# Sequence changes in a nanobody against a DUF370 domain-containing protein

The target was a DUF370 domain-containing protein from Clostridia.

Target sequence: MYLHIGNEMMVSLDELVMIIDMESSNYREATKEYLCYAAWDKRVVYVSDNTNNRSIIITKEKIFYSPISVDTLVKRAQM

Starting nanobody (VHH), numbered sequentially along the chain: QVQLQQSGGGLVQAGGSLRLSCAASGRNVKDYNTGWFRQAPGKEREFVGGIDPDIDTITYADSVRGRFTISRDDAKATVYLQMNSLKPEDTAVYYCATGYRIPFGGGAETIIIWGQGTQVTVSS

Predicted starting complex, target first:
């Protein structure tokens, strides 16, 4: 089962760890330490050259920055 | 390609200060994350702190919080680690690292580029 995260990129739901909503007002405070550490242990992928990323998708081996909203990603995961 | 040149280490007495520099060369480096790490003899490399423009944050390990400060000089493409109130347990080789972006699938993927390392020795 795969989740489309933009720009024809897909992640396996079996690999999915969490999705972070960059549009949440407190996401930096809640996740900043984790993200700073994880960026050095995982491959970081920017889904597009768009600078307005709306979600961070964390898998076992990668961190994806995606312009797709969390609401959209959740809807896609339920289909 | 990005290359990292480190400087600023040395020997200092406990309670003293040092400033480490990590100068980047190459293209498109000013918006990349930079991390500082250290490795003492017989220990694993540990995260010291980092600056990440993607999440607009600077983060420090608990062991150095309040004593170390990370800053950038964009004109010189250099990241600094200001180390104050140094203790003997801060003795280590210090490394800087950056996530260099390469094209991937209409976006980018990072590879990690490491500096050569700088010895810091804090005597009692």
């Amino acid at each position: 089962m795969y989740l489309h995260i933009g720009n024809e990129m897909m992640v396996s739901l079996d690999e999915l760890v969490m999705i972070i909503d960059m549009e949440s007002s407190n996401y930096r405070e809640a996740t900043k330490e984790y993200l700073c550490y994880a960026a050095w242990d995982k491959r970081v992928v920017y889904v597009s050259d768009n600078t307005n990323n709306r979600s961070i998708i964390i898998t076992k081996e990668k961190i994806f920055y995606s312009p797709i909203s969390v609401d959209t990603l959740v809807k896609r995961a339920q289909m | 390609q990005v290359q990292l040149q480190q400087s600023g280490g040395g020997l200092v007495q406990a309670g003293g200060s040092l400033r480490l520099s990590c100068a980047a060369s190459g293209r498109n480096v000013k918006d990349y994350n930079t991390g500082w790490f250290r490795q003492a003899p017989g220990k694993e490399r540990e995260f010291v702190g980092g600056i990440d423009p993607d999440i607009d944050t600077i983060t420090y390990a608990d062991s150095v919080r309040g004593r170390f400060t990370i800053s950038r000089d964009d004109a010189k493409a250099t990241v600094y680690l200001q180390m104050n109130s140094l203790k003997p347990e801060d003795t280590a080789v210090y490394y800087c690292a950056t996530g260099y972006r390469i094209p991937f699938g209409g976006g980018a993927e990072t590879i990690i580029i490491w500096g050569q390392g700088t010895q810091v020795t804090v005597s009692s």

All structures and changes in binding described here were computed, and none was measured.

## Trial 1. G106L

Under G106L, in CDR3, predicted binding was essentially unaffected, and the starting design remained the parent sequence. Leucine kept the glycine's backbone hydrogen bond with target Asp49 and added packing against target Asn7. Binder Thr110 meanwhile lost its side-chain contacts with target Val44, which may have offset the gain.

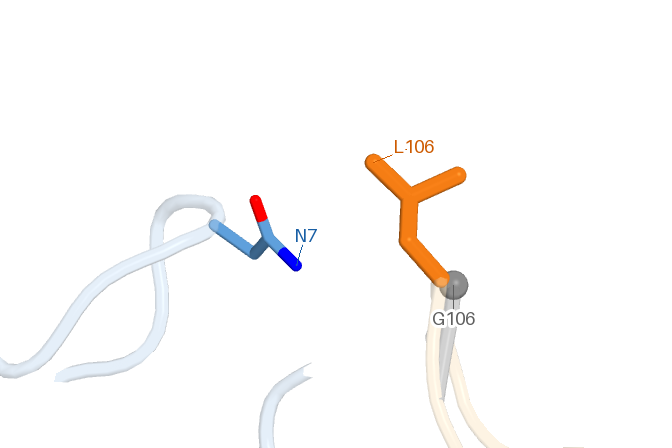
G106L beside target Asn7, with the old side chain in gray, the new one in orange and the target in blue. The close-ups each come from a single predicted structure, whose polar contacts are dashed; a bond that most other predictions lack is treated as absent in the text.

## Trial 2. I55V

The I55V variant's predicted affinity increased, and it became the parent sequence. In CDR2, isoleucine had rested against target Tyr27 and Leu35, with a backbone hydrogen bond to target Arg28. Valine kept the Leu35 contact and exchanged the others for target Lys32. The shorter hydrophobic side chain probably fitted this helical surface more comfortably.

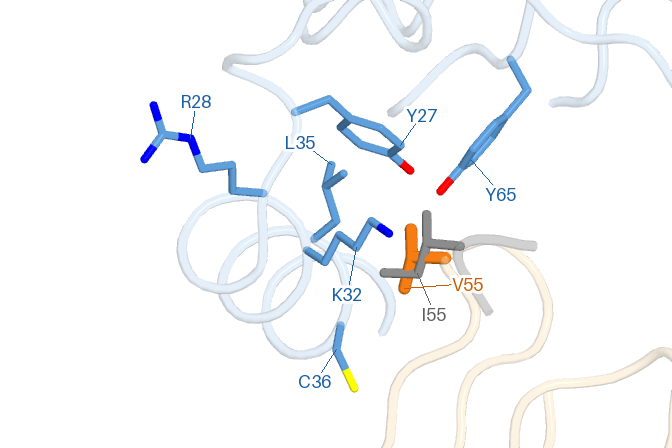
I55V with target Tyr27, Arg28, Lys32 and Leu35.

## Trial 3. D54T

Computed binding for D54T, in CDR2, was about the same, and the change was not kept. Like aspartate, threonine hydrogen-bonded to target Tyr46 and lay against target Tyr46 and Tyr65, while binder Val55 newly reached Tyr65. The site apparently did not need a negative charge.

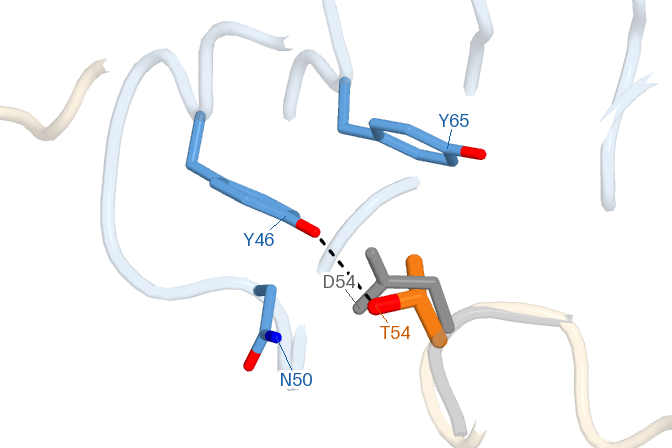
D54T with target Tyr46, Asn50 and Tyr65.

## Trial 4. G35D and G50S

G35D in CDR1 and G50S in CDR2 left the modelled hold on the target far looser, and both were discarded. The glycines had only grazed target Trp40 and Cys36, respectively. The variant could not be placed reliably, so its contacts were unknown, although side chains at these positions may have lacked room.

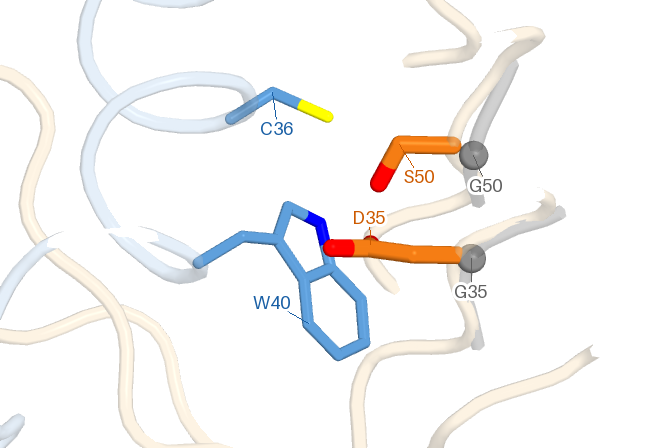
G35D and G50S laid onto the parent sequence's pose, with target Cys36 and Trp40.

## Trial 5. N33P and D52N

Under N33P in CDR1 and D52N in CDR2, predicted binding was much worse, and the parent sequence was retained. Binder Asn33 had contacted target Trp40, and binder Asp52 target Cys36. Neither replacement made a consistent contact, the binder shifted, and its Phe104 left target Met9. Proline's backbone constraint or the lost charge could have disturbed the loops.

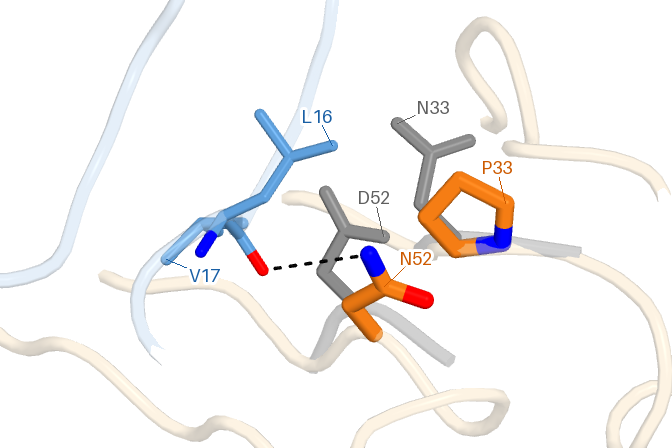
D52N and N33P with target Leu16 and Val17, the old binder laid onto the new pose.

## Trial 6. R101Y and I112T

With R101Y and I112T, both in CDR3, predicted affinity decreased sharply, and neither was kept. Binder Arg101 had lain against target Tyr46, and binder Ile112 against target Trp40. No dependable binding arrangement emerged for the variant, so contacts could not explain the loss or assign it to either change.

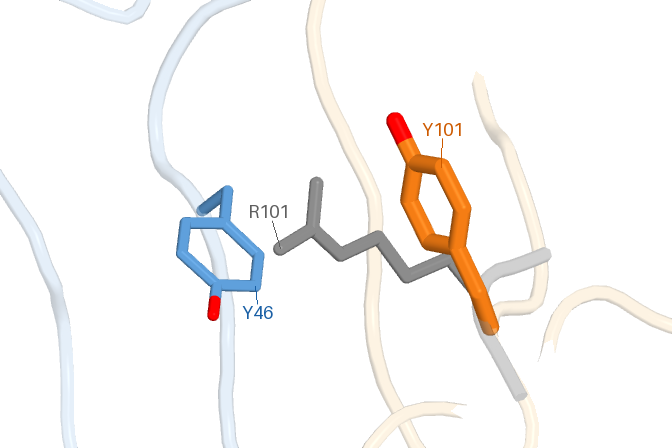
R101Y with target Tyr46.

## Trial 7. T57V, G99L and A108Y

For T57V, G99L and A108Y, computed binding was tighter, and all three entered the parent sequence. In CDR2, threonine had only brushed target Lys32, whereas valine packed against target Lys32 and Cys36. In CDR3, Leu99 turned a marginal contact with target Trp40 into packing. Binder Tyr108 kept the backbone hydrogen bond with target Tyr46 and also lay against Tyr46 and target Asp49. Fuller coverage of the target probably helped, but no change was isolated.

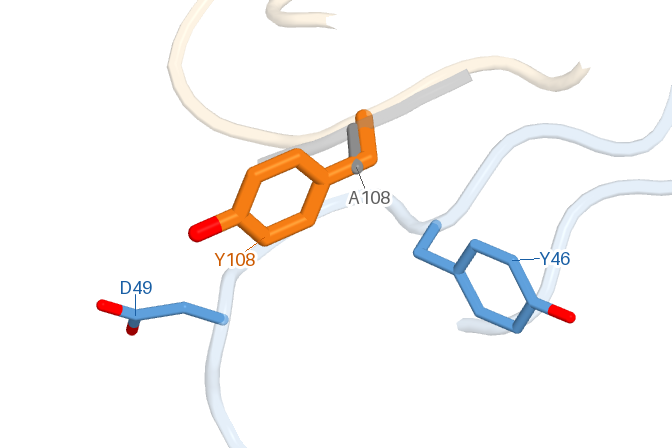
A108Y with target Tyr46 and Asp49.

## Trial 8. D52H and T110I

D52H and T110I left the predicted hold looser, and both were dropped. Histidine kept the contact with target Cys36 and reached target Trp40, which binder Asn33 no longer touched. In CDR3, isoleucine kept the backbone pairing with target Val44 and reached target Tyr46, but lacked the hydroxyl through which threonine had also bonded to Val44. That loss, or binder Asp54's lost packing against target Tyr46 and Tyr65, may have outweighed the additions.

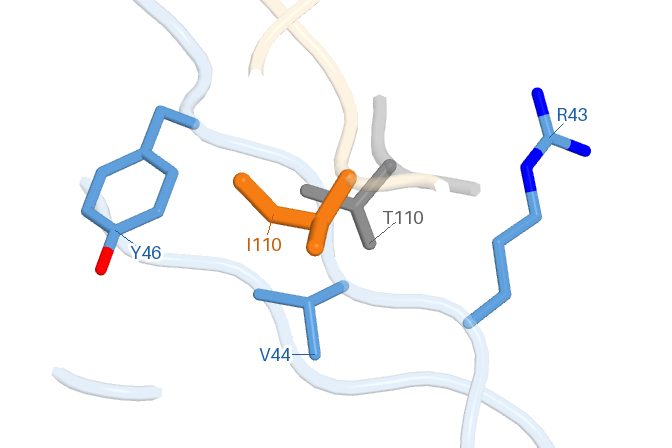
T110I with target Arg43, Val44 and Tyr46.

## Trial 9. N33Q, V57T and I112W

Under N33Q, V57T and I112W, modelled binding was worse, and the parent sequence stood. Binder Gln33 traded packing against target Trp40 for a hydrogen bond to target Tyr46. Binder Thr57 stayed on target Lys32 but exchanged target Cys36 for Glu33, and binder Trp112 remained against Trp40. Poorer coverage of the target helix was a possible cause.

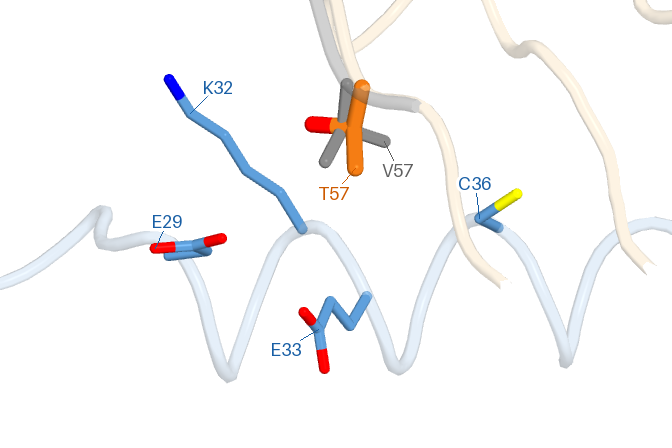
V57T with target Glu29, Lys32, Glu33 and Cys36.

## Trial 10. D52P, Y108V and E109D

With D52P, Y108V and E109D, expected affinity decreased, and none was adopted. In CDR3, Val108 preserved the tyrosine's contacts, and Asp109 kept the salt bridge to target Arg43 without glutamate's packing. Binder Pro52 lost target Cys36, binder Asn33 left target Trp40, and binder Asp54 left target Tyr46. New salt bridges to target Lys32 and Glu33 apparently did not compensate.

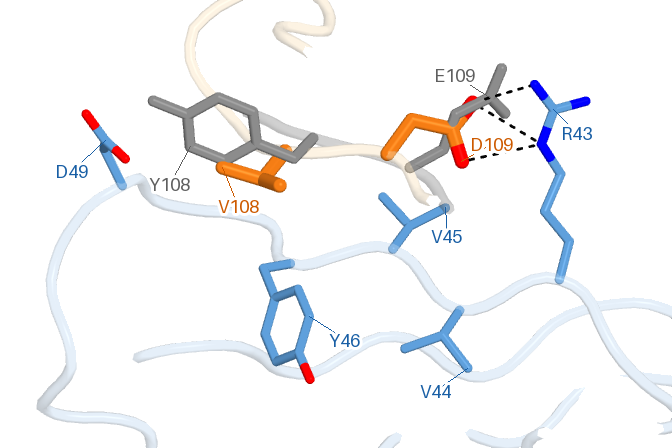
Y108V and E109D with target Arg43, Tyr46 and Asp49.

## Trial 11. D54N, G107Y and T110S

Computed binding for D54N, G107Y and T110S was essentially unaltered, and the parent sequence was retained. Binder Asn54 reproduced the aspartate's contacts, and binder Ser110 kept the hydrogen bonds to target Val44 without the packing. In CDR3, Tyr107 settled against target Met9, Val45 and Val47, where glycine had made little contact. Binder Phe104 lost Met9 and Val45, suggesting that one aromatic ring had merely displaced another.

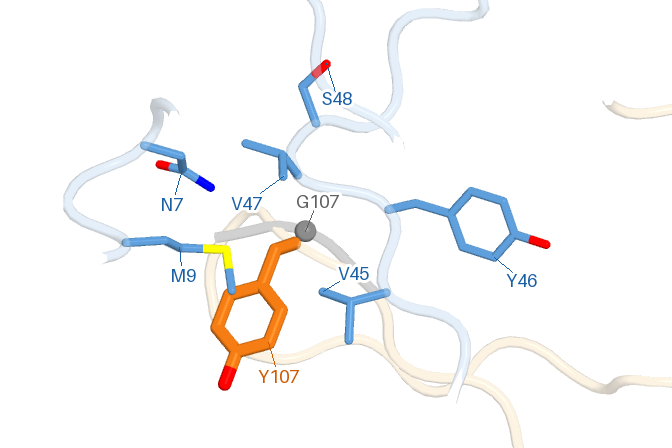
G107Y with target Met9, Val45 and Val47.

## Trial 12. D54T and E109Y

D54T and E109Y left the predicted hold tighter, and both were carried forward. Threonine preserved the contacts with target Tyr46 and Tyr65. Tyrosine gave up the salt bridge but stayed against target Arg43, whose flat, charged group can pair well with an aromatic ring. Binder Leu99 also reached target Val44. The neutral result for D54T alone pointed toward E109Y as the cause, although that comparison used an earlier parent sequence.

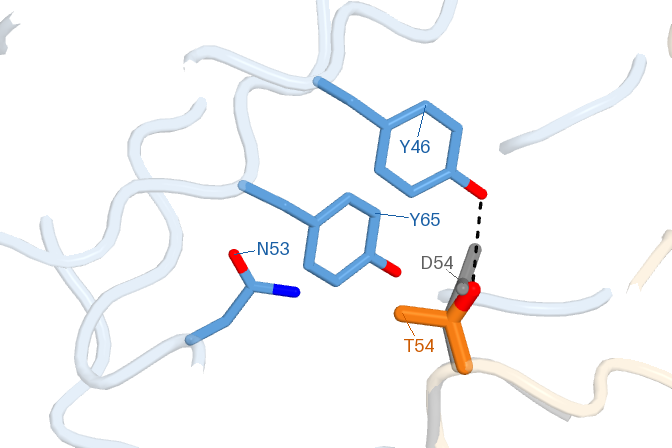
D54T with target Tyr46, Asn53 and Tyr65.

## Trial 13. Y108S and T110N

Under Y108S and T110N, predicted binding was worse, and neither was kept. The backbone pairing of CDR3 with the target strand survived. However, serine lost the tyrosine's packing against target Tyr46 and Asp49, while asparagine lost threonine's side-chain hydrogen bond to target Val44 and its Tyr46 contact. Side chains therefore seemed to matter even where the backbones paired.

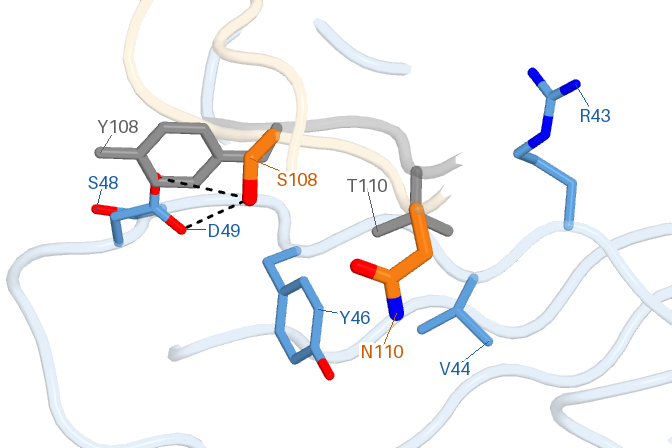
T110N and Y108S with target Arg43, Val44, Tyr46 and Asp49.

## Trial 14. D52E

The D52E variant's predicted affinity decreased, and it was set aside. Glutamate still contacted target Cys36. Binder Val57 lost target Glu33, while nearby binder residues gained contacts with target Leu35 and Tyr37, so contacts did not readily explain the result. With the charge unchanged, the extra length was the likely cause.

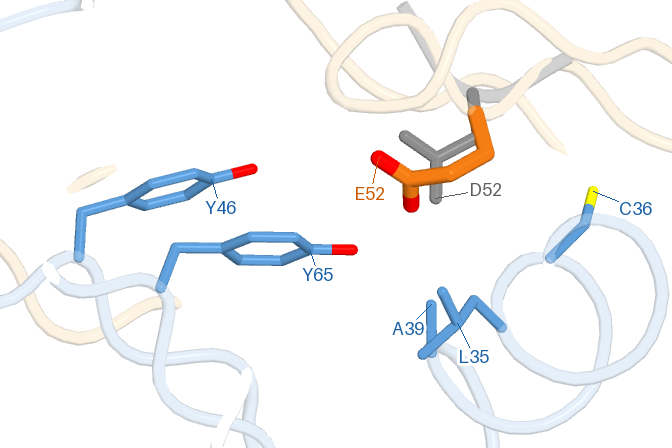
D52E with target Leu35, Cys36 and Ala39.

## Trial 15. G35T and Y109Q

For G35T and Y109Q, computed binding was far weaker, and the parent sequence stood. Binder Gly35 had sat at the edge of target Trp40, and binder Tyr109 against target Arg43. The variant's position on the target was too uncertain to assign contacts. Crowding near Trp40 and loss of the aromatic ring were both possible causes.

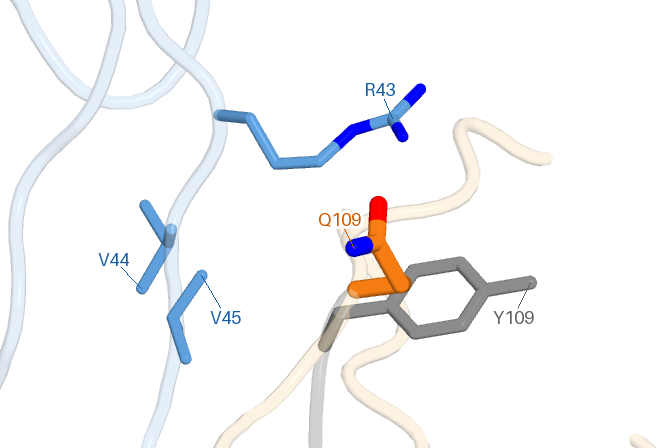
Y109Q laid onto the parent sequence's pose, with target Arg43, Val44 and Val45.

## Trial 16. G35Q, G50H and Y108F

G35Q, G50H and Y108F left the modelled hold much looser, and all were discarded. No reliable complex was obtained. Y108F removed only a hydroxyl from the ring lying against target Tyr46 and Asp49. The large side chains replacing glycines beside target Trp40 and Cys36 were thus the likelier cause, though neither was tested alone.

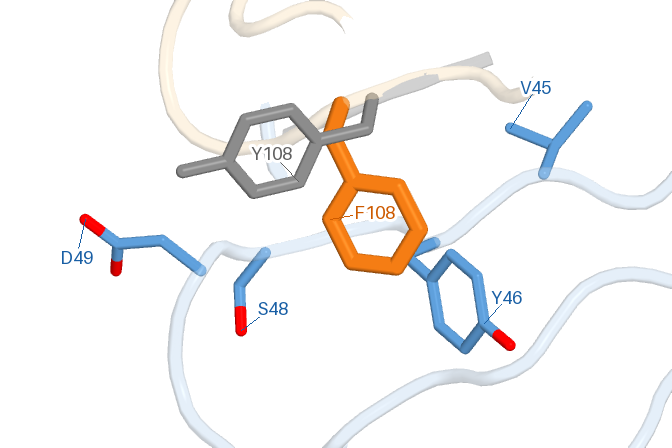
Y108F laid onto the parent sequence's pose, with target Tyr46 and Asp49.

## Trial 17. G50H, F104D and I112V

Under G50H, F104D and I112V, predicted binding was far worse, and none was retained. Unlike glycine, binder His50 pressed against target Cys36 and Trp40 and hydrogen-bonded to the latter. However, binder Phe47 lost Trp40, binder Asp52 lost Cys36, and binder Thr54 lost its hydrogen bond to target Tyr46. In CDR3, Val112 stayed on Trp40, but Asp104 scarcely reached target Met9. Histidine may have displaced its neighbors, and a charge probably suited the nonpolar methionine poorly.

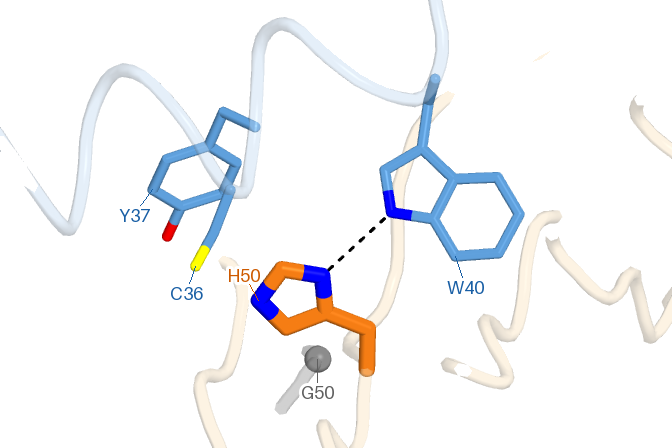
G50H with target Cys36, Tyr37 and Trp40.

## Trial 18. T54N

The T54N variant's expected affinity was roughly maintained, and threonine stayed in the parent sequence. Asparagine likewise hydrogen-bonded to target Tyr46 and rested against target Tyr46 and Tyr65, consistent with a site that accepted several small polar side chains.

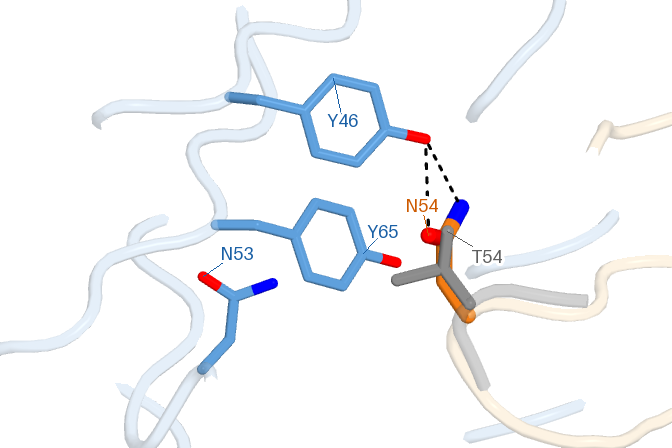
T54N with target Tyr46, Asn53 and Tyr65.

## Trial 19. T98Y

For T98Y, in CDR3, computed binding was weaker, and the change was dropped. Tyrosine, like threonine, hardly contacted target Trp40. Binder Asn33 lost its packing against Trp40, and binder Leu99 exchanged target Val44 for Ala39. The larger ring may have disturbed neighboring residues without adding a useful contact.

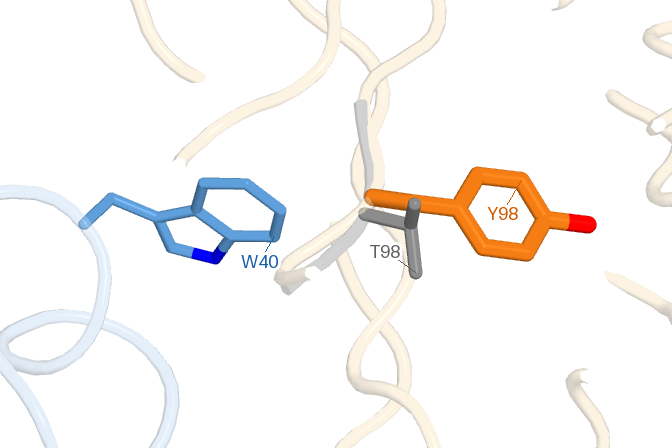
T98Y with target Trp40.

## Final design

The best design came from trial 12 and carried D54T, I55V, T57V, G99L, A108Y and E109Y. Its predicted binding was far better than that of the starting nanobody, and its interface was modelled with confidence.

Final sequence: QVQLQQSGGGLVQAGGSLRLSCAASGRNVKDYNTGWFRQAPGKEREFVGGIDPTVDVITYADSVRGRFTISRDDAKATVYLQMNSLKPEDTAVYYCATLYRIPFGGGYYTIIIWGQGTQVTVSS

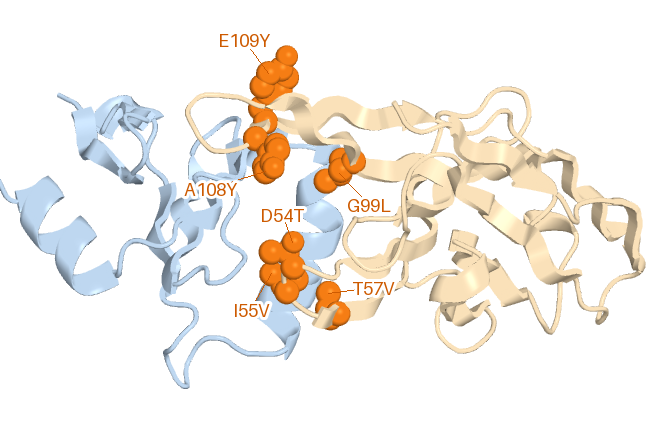
The final complex, with the target in pale blue, the binder in pale orange and side chains that differ from the start as orange spheres.

## What the predictions favored

On the target helix, the predictions favored close, largely nonpolar packing. Binder Asn33, Phe37, Phe47, Ala97, Leu99 and Ile112 surrounded target Trp40. Compact valines at binder positions 55 and 57 lay against target Lys32, while binder Asp52, Val57 and Thr59 covered target Cys36.

Along the target strand and adjoining loop, they favored backbone pairing of binder positions 110, 108 and 106 with target Val44, Tyr46 and Asp49, respectively. This pairing appeared best supported by tyrosines at binder positions 108 and 109, a small hydroxyl-bearing residue at 110 and an aromatic ring against target Met9. Binder position 54 accepted aspartate, threonine or asparagine, each hydrogen-bonding to target Tyr46.

The predictions disfavored lengthening binder Asp52 or placing tyrosine at binder position 98. Every variant that replaced binder Gly35 or Gly50 was predicted to bind far worse, and those replacing binder Asn33 or Ile112 also declined, although all carried other changes. Overall, the predictions favored keeping those residues and adding packing only where it left the main contacts with target Cys36, Trp40 and Tyr46 in place.